User: How does this starting nanobody sit on its target, a cyclophilin-like domain-containing protein from Corynebacterium poyangense?

Target: MISSKSSETEVPNKQSINMKLEIDNIEIPVIWENNVATQELRQRTTNEPIRVHTERYAQFEQVGKLPFSLFREDIKQTAQPGDIMLYQGDYIVIFYGKHSWSYTKLGSIQRLSPSEVNELLNKTNTQIEIIAKE

Nanobody: QVQLVESGGGLVQPGGSLRLSCVASGFTVSDYVMNWFRQAPGKEREFVAGVTNDDGDTYYADSVKGRFTVSRDDAKNTVYLQMNSLKPEDTGVYYCKREDKPYGGYLWGQGTQVTVSS

Predicted complex (target, then binder):
């Protein structure tokens, strides 16, 4: 009775992947996709964070090499400011502009405007850290 | 030989127009993100406009949006920059850049001078 309508109509809880993202030591709110790649990423960051050096590419993204490969479910799609993508299984990409290409979507930055995302990411490089959360 | 050659620069009055060309040799231009940059005397190169690989979507710096149009002609292996409503602050050397993927290199052209002066 308690969960008859409300819990089954509350779809969000079935797809929660909890990880913390920091960019240049600032915690950034993210809604993560629930796919094989994000599940693997969470598993690999349960005990230790990963730290990734990223560099500006093409004036619309920061791209960095992951220390491991993740499962690819690539789809041609248009990345938007704040989107976090997996490129070719072993690059993490965080967008501050738009690009249509073949990616596996990992998540999206929340609560920042496109202008704030640009201010955060439109620079020569960043350091990012990802760690699993409970 | 892989190279980019810019042309079409010159002296123009404020409010005028110019069209720059970037001819690519040794590679297929549509396989790469292609960008235009400019450099005023004593300043760093700054992004102007770009066209993405494959789909050819375009994107612009705020300072030129609505005045400049970048395009790509795949049959001629050439990227263009149409510059309208030119202002003195648009003065500089304009460079074409090929963006390599990812963490690769990049390739610059030799540049073409644009001078906007009354």
């Amino acid at each position: 009775m308690i969960s008859s309508k409300s819990s089954e109509t509350e779809v969000p809880n079935k797809q929660s992947i909890n990880m913390k993202l920091e960019i240049d030591n600032i915690e950034i709110p993210v809604i993560w996709e629930n796919n094989v790649a994000t599940q693997e990423l969470r598993q690999r960051t349960t005990n230790e964070p990963i730290r990734v050096h990223t560099e500006r590419y093409a004036q619309f993204e920061q791209v960095g090499k992951l220390p491991f490969s993740l499962f690819r479910e690539d789809i041609k799609q248009t990345a938007q400011p704040g989107d976090i993508m997996l490129y070719q299984g072993d690059y993490i990409v965080i967008f501050y502009g738009k690009h249509s290409w073949s990616y596996t979507k990992l998540g999206s930055i929340q609560r920042l405007s496109p202008s704030e995302v640009n201010e955060l990411l439109n620079k020569t490089n960043t350091q990012i850290e990802i760690i699993a959360k409970e | 030989q892989v190279q980019l050659v810019e042309s079409g620069g010159g002296l123009v009055q404020p409010g005028g127009s110019l069209r720059l060309s970037c001819v690519a040799s040794g590679f297929t231009v549509s396989d790469y993100v292609m960008n235009w940059f400019r450099q005023a005397p004593g300043k760093e190169r700054e992004f102007v406009a770009g066209v993405t690989n494959d789909d050819g979507d375009t994107y612009y710096a705020d300072s030129v949006k609505g005045r400049f149009t970048v395009s790509r002609d795949d049959a001629k292996n050439t990227v263009y920059l149409q510059m309208n409503s030119l202002k003195p602050e648009d003065t500089g050397v304009y460079y074409c850049k090929r963006e390599d993927k990812p963490y690769g290199g990049y390739l610059w052209g030799q540049g073409t001078q644009v001078t906007v002066s009354s």

Expert: All structures and outcomes here are computed predictions, not measurements. Numbering runs sequentially along each chain, without an antibody scheme.

The binder's V33, in CDR1, rests against target Y57, A58 and F60, while framework residues F37 and F47 meet target Q59. In CDR2, T52 and N53 contact target H99, D54 lies against target W101, and D55 forms a salt bridge with target K76. CDR3 reaches target Y57, A58, V63 and Y91. Each candidate is made from and compared with the baseline, the best design so far.

User: What does V29S+K101P do?

Expert: The modelled interface deteriorates. Binder position 29, in CDR1, has no lasting target contact either way, and proline in CDR3 touches target Y57 as lysine did. Elsewhere, binder D54 gains target S100, but the salt bridge to target K76 and the contact with target V63 disappear. Proline may constrain the loop, though neither replacement is tested alone.

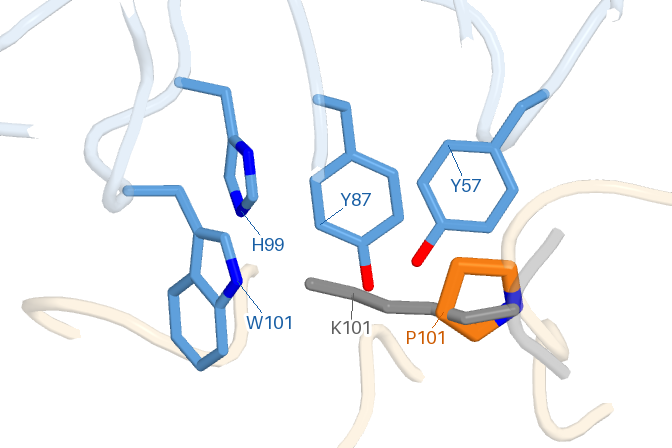
Binder K101P, old side chain gray and new orange, with target Y57, Y87, H99 and W101 in blue. The close-ups each come from a single predicted structure, whose polar contacts are dashed; the text goes by what most predictions agree on, which may be fewer bonds.

User: And Y59M?

Expert: It is predicted to diminish binding. This CDR2 tyrosine lies against target F60 and hydrogen-bonds to the backbone of target A58. Methionine keeps the hydrophobic contact but has no hydroxyl, and the bond is lost, as is the salt bridge to target K76.

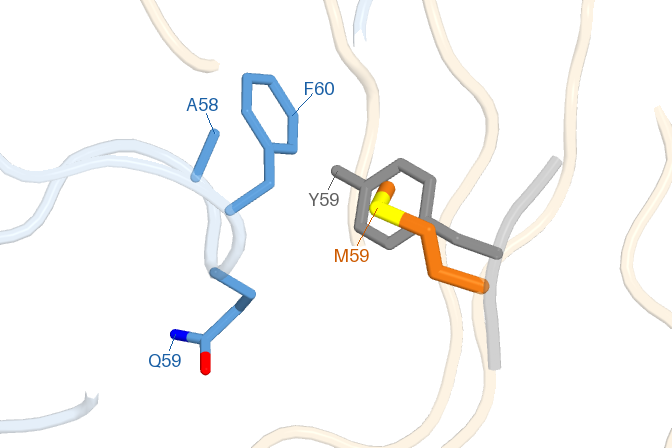
Binder Y59M beside target A58, Q59 and F60.

User: How does D55V+D100Y fare?

Expert: It is computed to be strongly unfavorable, leaving no reliable binding arrangement. Valine cannot form a salt bridge with target K76, and tyrosine adds bulk in CDR3 where aspartate only grazed target Y57. Either could contribute.

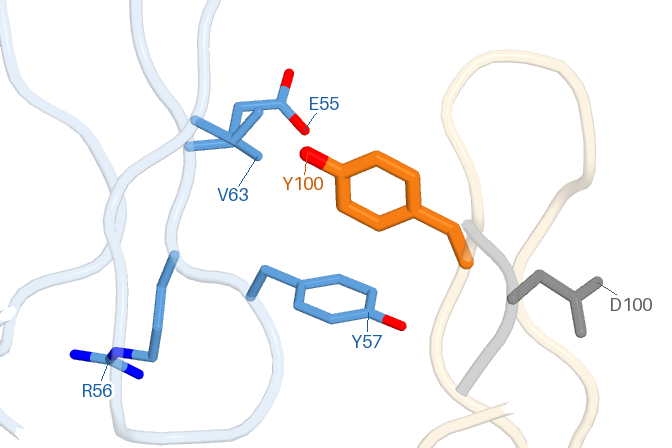
Binder D100Y with target E55, R56, Y57 and V63.

User: What about N53I+D100E?

Expert: The modelled interface deteriorates sharply, and the nanobody's placement becomes uncertain. Isoleucine's side chain cannot reproduce the hydrogen bond from binder N53 to target H99. That is a plausible cost, but the longer acid at binder position 100 may matter too.

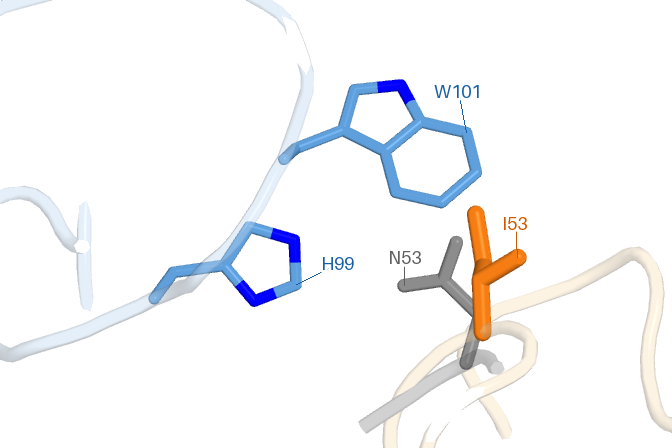
Binder N53I near target H99 and W101.

User: What happens with T52S?

Expert: This replacement is computed to be unfavorable. Threonine sits against target H99, whereas serine, a methyl group smaller, only brushes target F60, K98 and H99. Binder K101 gains a salt bridge to target E61, but binder D54 leaves target W101 and binder Y59 loses its hydrogen bond. The methyl probably helps seat CDR2.

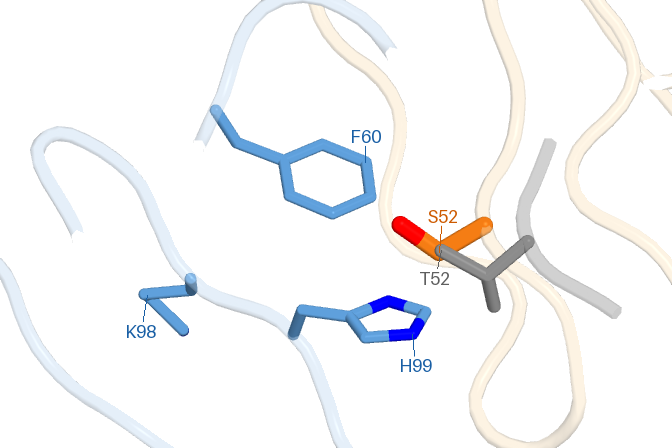
Binder T52S among target F60, K98 and H99.

User: And N53G+Y103W?

Expert: The pair is predicted to diminish binding greatly, and no dependable pose emerges. Glycine removes the side chain that bonded to target H99 and may loosen CDR2. Tryptophan enlarges a CDR3 ring that lay against target V63 and Y91. Their effects cannot be separated.

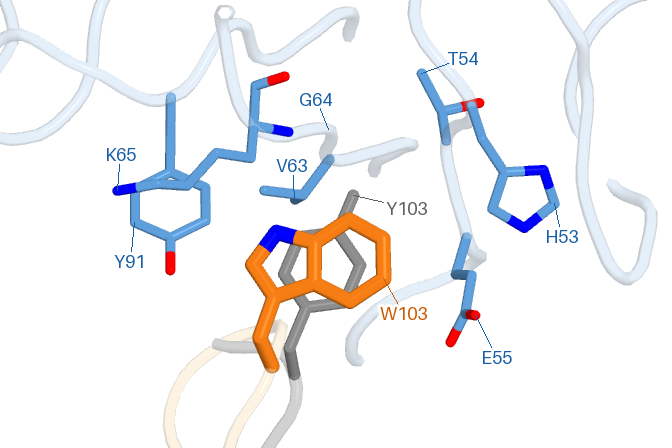
Binder Y103W with target residues including E55, V63 and Y91.

User: How about N53Y+Y59N?

Expert: The modelled interface improves, and this candidate becomes the baseline. Binder Y53 keeps a hydrogen bond to target H99 and adds packing against target H99 and W101, aromatic neighbors that suit its ring. Binder N59 gives up tyrosine's contacts with target A58 and F60, instead touching target G97 and bonding to the backbone of target K98.

Binder N35 now hydrogen-bonds to the target A58 backbone, while binder T52 gains contact with target F60 and a hydrogen bond to target H99. CDR2 seems better seated, though neither replacement can take sole credit.

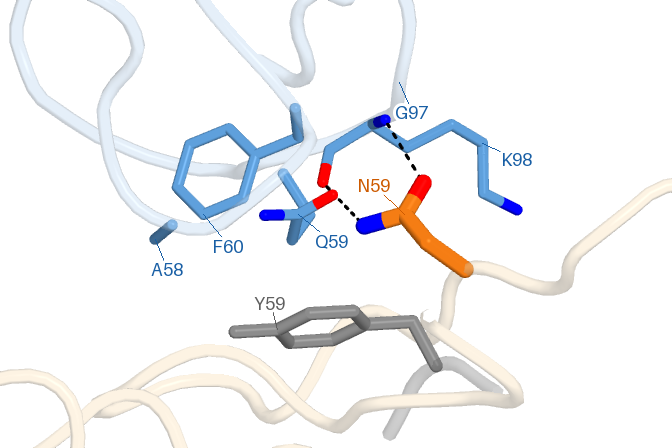
Binder Y59N with target A58, Q59, F60, G97 and K98.

User: What does T52I+D57N do?

Expert: It is computed to be highly unfavorable, with no trustworthy placement. Isoleucine is larger than threonine and lacks a hydroxyl to bond with target H99. Asparagine neutralizes binder D57, a CDR2 residue that lay along target K98 and H99 and hydrogen-bonded to target S100.

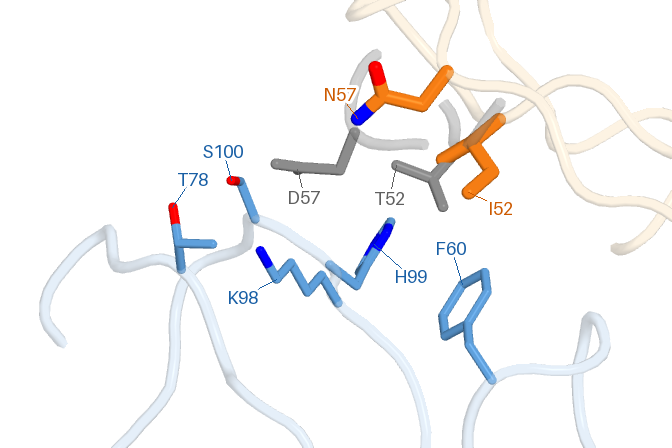
Binder T52I+D57N with target F60, T78, K98, H99 and S100.

User: And T52R+Y53W?

Expert: The modelled interface deteriorates severely, leaving the new contacts unknown. Both original residues hydrogen-bond to target H99, and a long, charged arginine beside a broad tryptophan may overcrowd that spot.

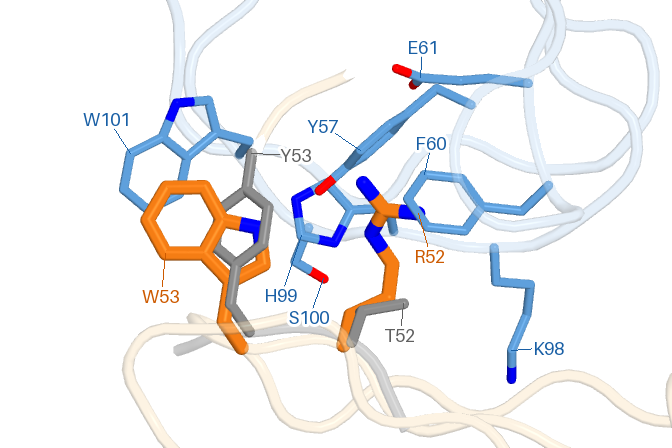
Binder T52R+Y53W laid onto the baseline pose, near target F60, H99 and W101.

User: What about D57N alone?

Expert: It is predicted to diminish binding. Asparagine still touches target K98 and H99 and bonds to target S100, but loses the bond to that serine's backbone. Aspartate's carboxylate is probably the better acceptor here. The setback is milder than with T52I+D57N, suggesting that isoleucine adds harm of its own.

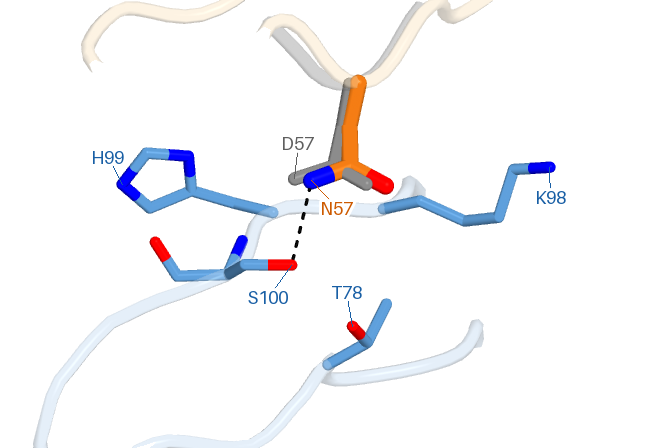
Binder D57N beside target T78, K98, H99 and S100.

User: How does N35G+N59D fare?

Expert: This candidate is computed to be very unfavorable and has no well-defined pose. Both asparagines bond to the target backbone, at A58 and K98 respectively. Glycine removes the CDR1 amide, and aspartate swaps the other for a charged group that cannot donate a hydrogen bond. Either loss could matter.

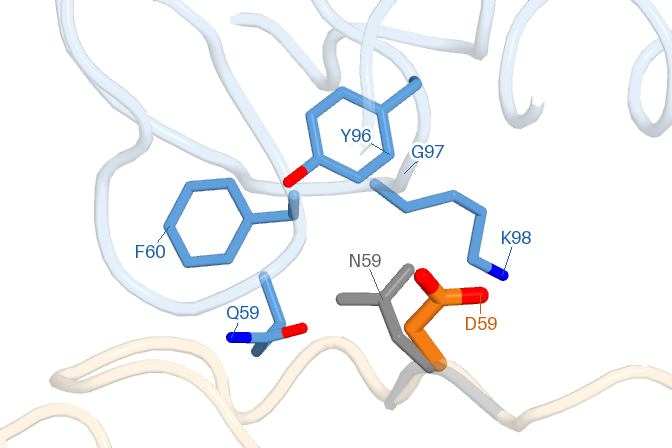
Binder N59D overlaid on the baseline pose, near target F60, G97 and K98.

User: And T52M+N59T?

Expert: Predicted binding diminishes steeply, and the docking becomes unreliable. Methionine puts a long chain without a hydroxyl beside target F60 and H99, while threonine may be too short to reach the target K98 backbone.

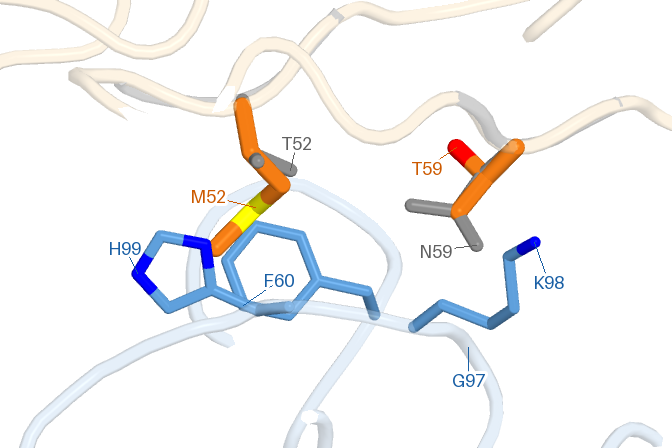
Binder T52M+N59T placed on the baseline pose, with target F60, G97, K98 and H99.

User: What happens with Y103F?

Expert: It is predicted to boost binding and joins the baseline. Binder Y103 only skimmed target Y91 in the previous baseline, whereas phenylalanine settles against target E55, V63 and Y91. Shedding the hydroxyl may let the ring approach this partly hydrophobic patch without burying a polar group.

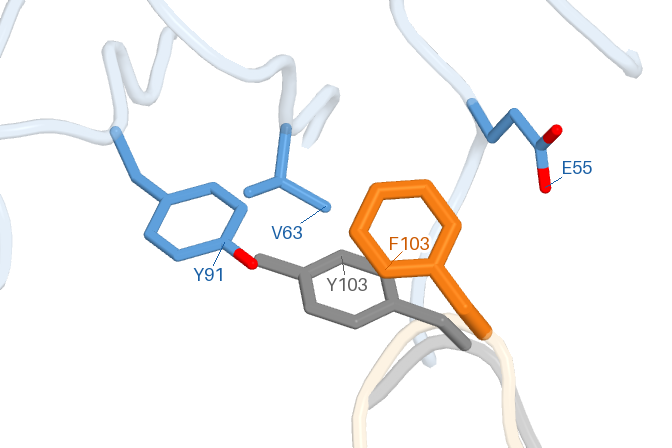
Binder Y103F with target E55, V63 and Y91.

User: How about V33F?

Expert: The modelled interface deteriorates drastically, with no convincing pose. Valine already nestles against target Y57, A58 and F60, so a phenyl ring probably needs more room than this site offers.

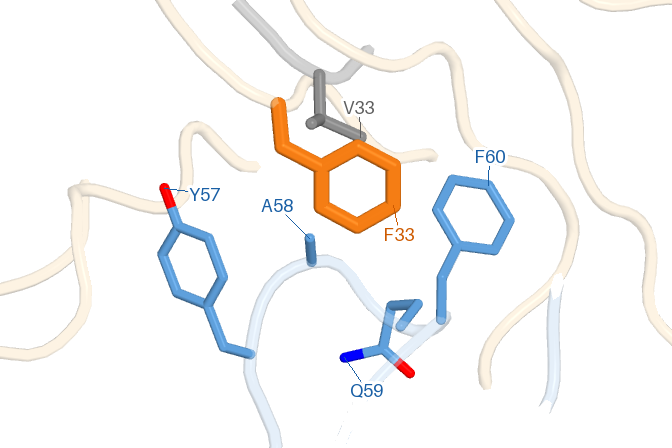
Binder V33F among target Y57, A58, Q59 and F60.

User: What does N59Y+E99Y do?

Expert: The combination is computed to be strongly unfavorable, and its placement is uncertain. Restoring tyrosine at binder position 59 removes the amide that bonded to the target K98 backbone. In CDR3, another tyrosine replaces a glutamate touching target A58 and may crowd it.

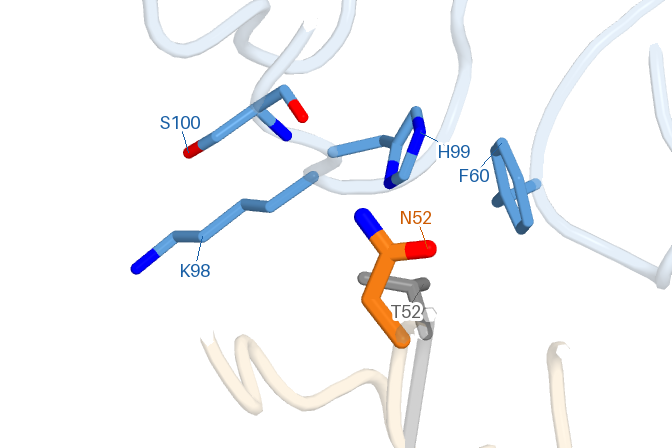
Binder T52N placed on the baseline pose, with target F60, K98, H99 and S100.



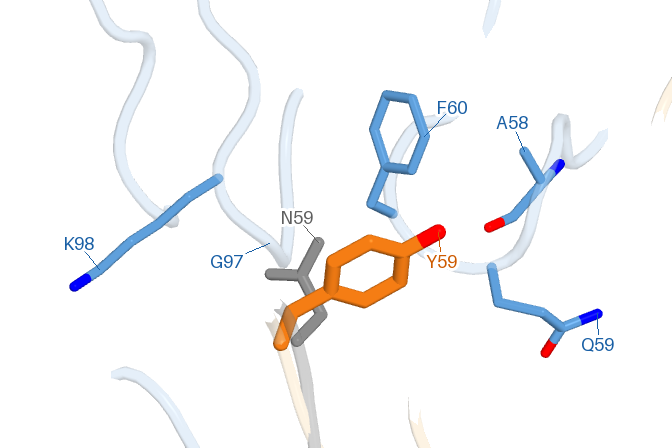
Binder N59Y laid onto the baseline pose, near target A58, F60, G97 and K98.

User: And T52N, which precedes that pair on the same baseline?

Expert: It is predicted to diminish binding greatly, leaving no dependable arrangement. Asparagine can form hydrogen bonds, so polarity alone seems insufficient. Threonine's compact, branched shape probably matters for fitting against target F60 while bonding to target H99.

User: What about T52S+N59Y?

Expert: The modelled interface deteriorates sharply, and its contacts cannot be read reliably. Serine removes a methyl beside target F60 and H99, and tyrosine replaces the amide beside target G97 and K98. T52S is also unfavorable in the starting design, but its share here is unknown.

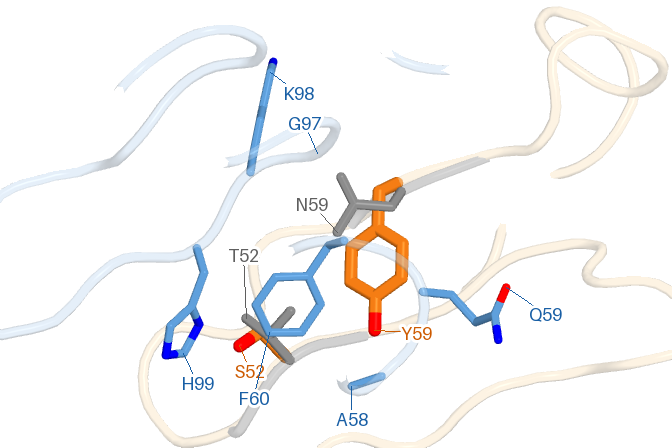
Binder T52S+N59Y overlaid on the baseline pose, near target F60, G97, K98 and H99.

User: How does D55L+K101T fare?

Expert: It is computed to be favorable, and both replacements enter the baseline. Leucine trades the salt bridge with target K76 for packing against that lysine, whose long hydrocarbon stem can suit a nonpolar neighbor, and still touches target S100. Binder T101 only grazes target Y57, as lysine did.

Meanwhile, binder P102 loses target Y57, and binder F103 loses target E55 and V63. The contacts do not clearly explain the gain, and neither replacement is isolated.

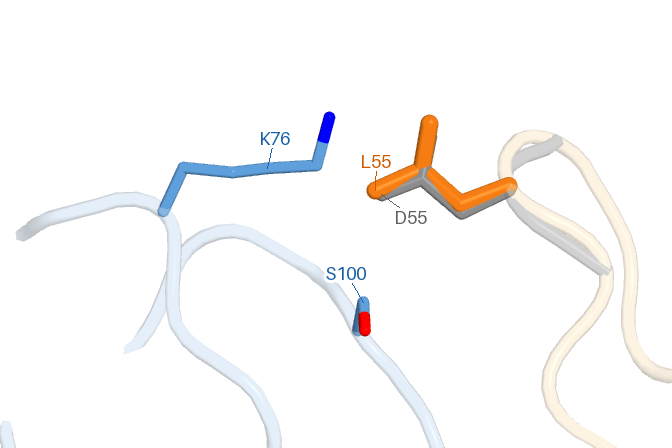
Binder D55L beside target K76 and S100.

User: Which design is best overall?

Expert: The one carrying N53Y+D55L+Y59N+K101T+Y103F. Its modelled interface improves greatly over the start and is predicted with confidence.

Sequence: QVQLVESGGGLVQPGGSLRLSCVASGFTVSDYVMNWFRQAPGKEREFVAGVTYDLGDTNYADSVKGRFTVSRDDAKNTVYLQMNSLKPEDTGVYYCKREDTPFGGYLWGQGTQVTVSS

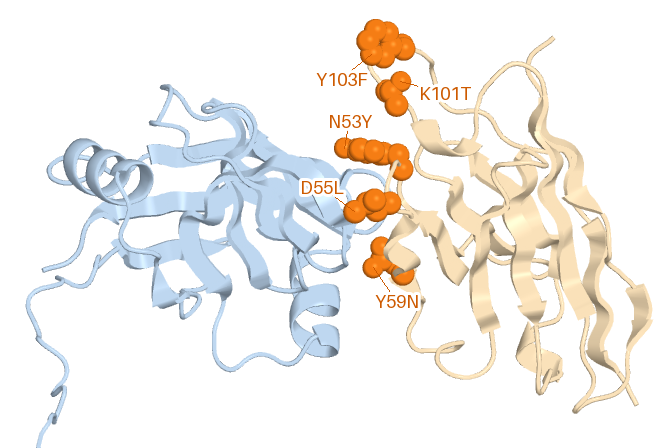
The whole final complex, target pale blue and binder pale orange, with side chains that differ from the start as orange spheres.

User: What does this target want from a binder?

Expert: The predictions favor a CDR2 that follows target G97 through W101 with close packing and hydrogen bonds. On the binder, that means compact threonine at 52, tyrosine at 53 against target H99 and W101, aspartate at 57 for target S100, and asparagine at 59 for the target K98 backbone. Target K76 is met by a salt bridge from binder D54 and packing from binder L55.

Along target Y57 to F60, the favored design keeps a small hydrophobic V33, the N35 amide, E99 and the framework rings F37 and F47. Phenylalanine is preferred to tyrosine at binder position 103. The support for N53Y+Y59N and D55L+K101T applies to each as a pair.

The predictions argue against a bulky ring at binder position 33, neutralizing binder D57, and giving up hydrogen bonds to the target backbone without new ones. Binder T52 looks especially demanding: every candidate that replaces it, with a smaller or larger side chain, is predicted to diminish binding.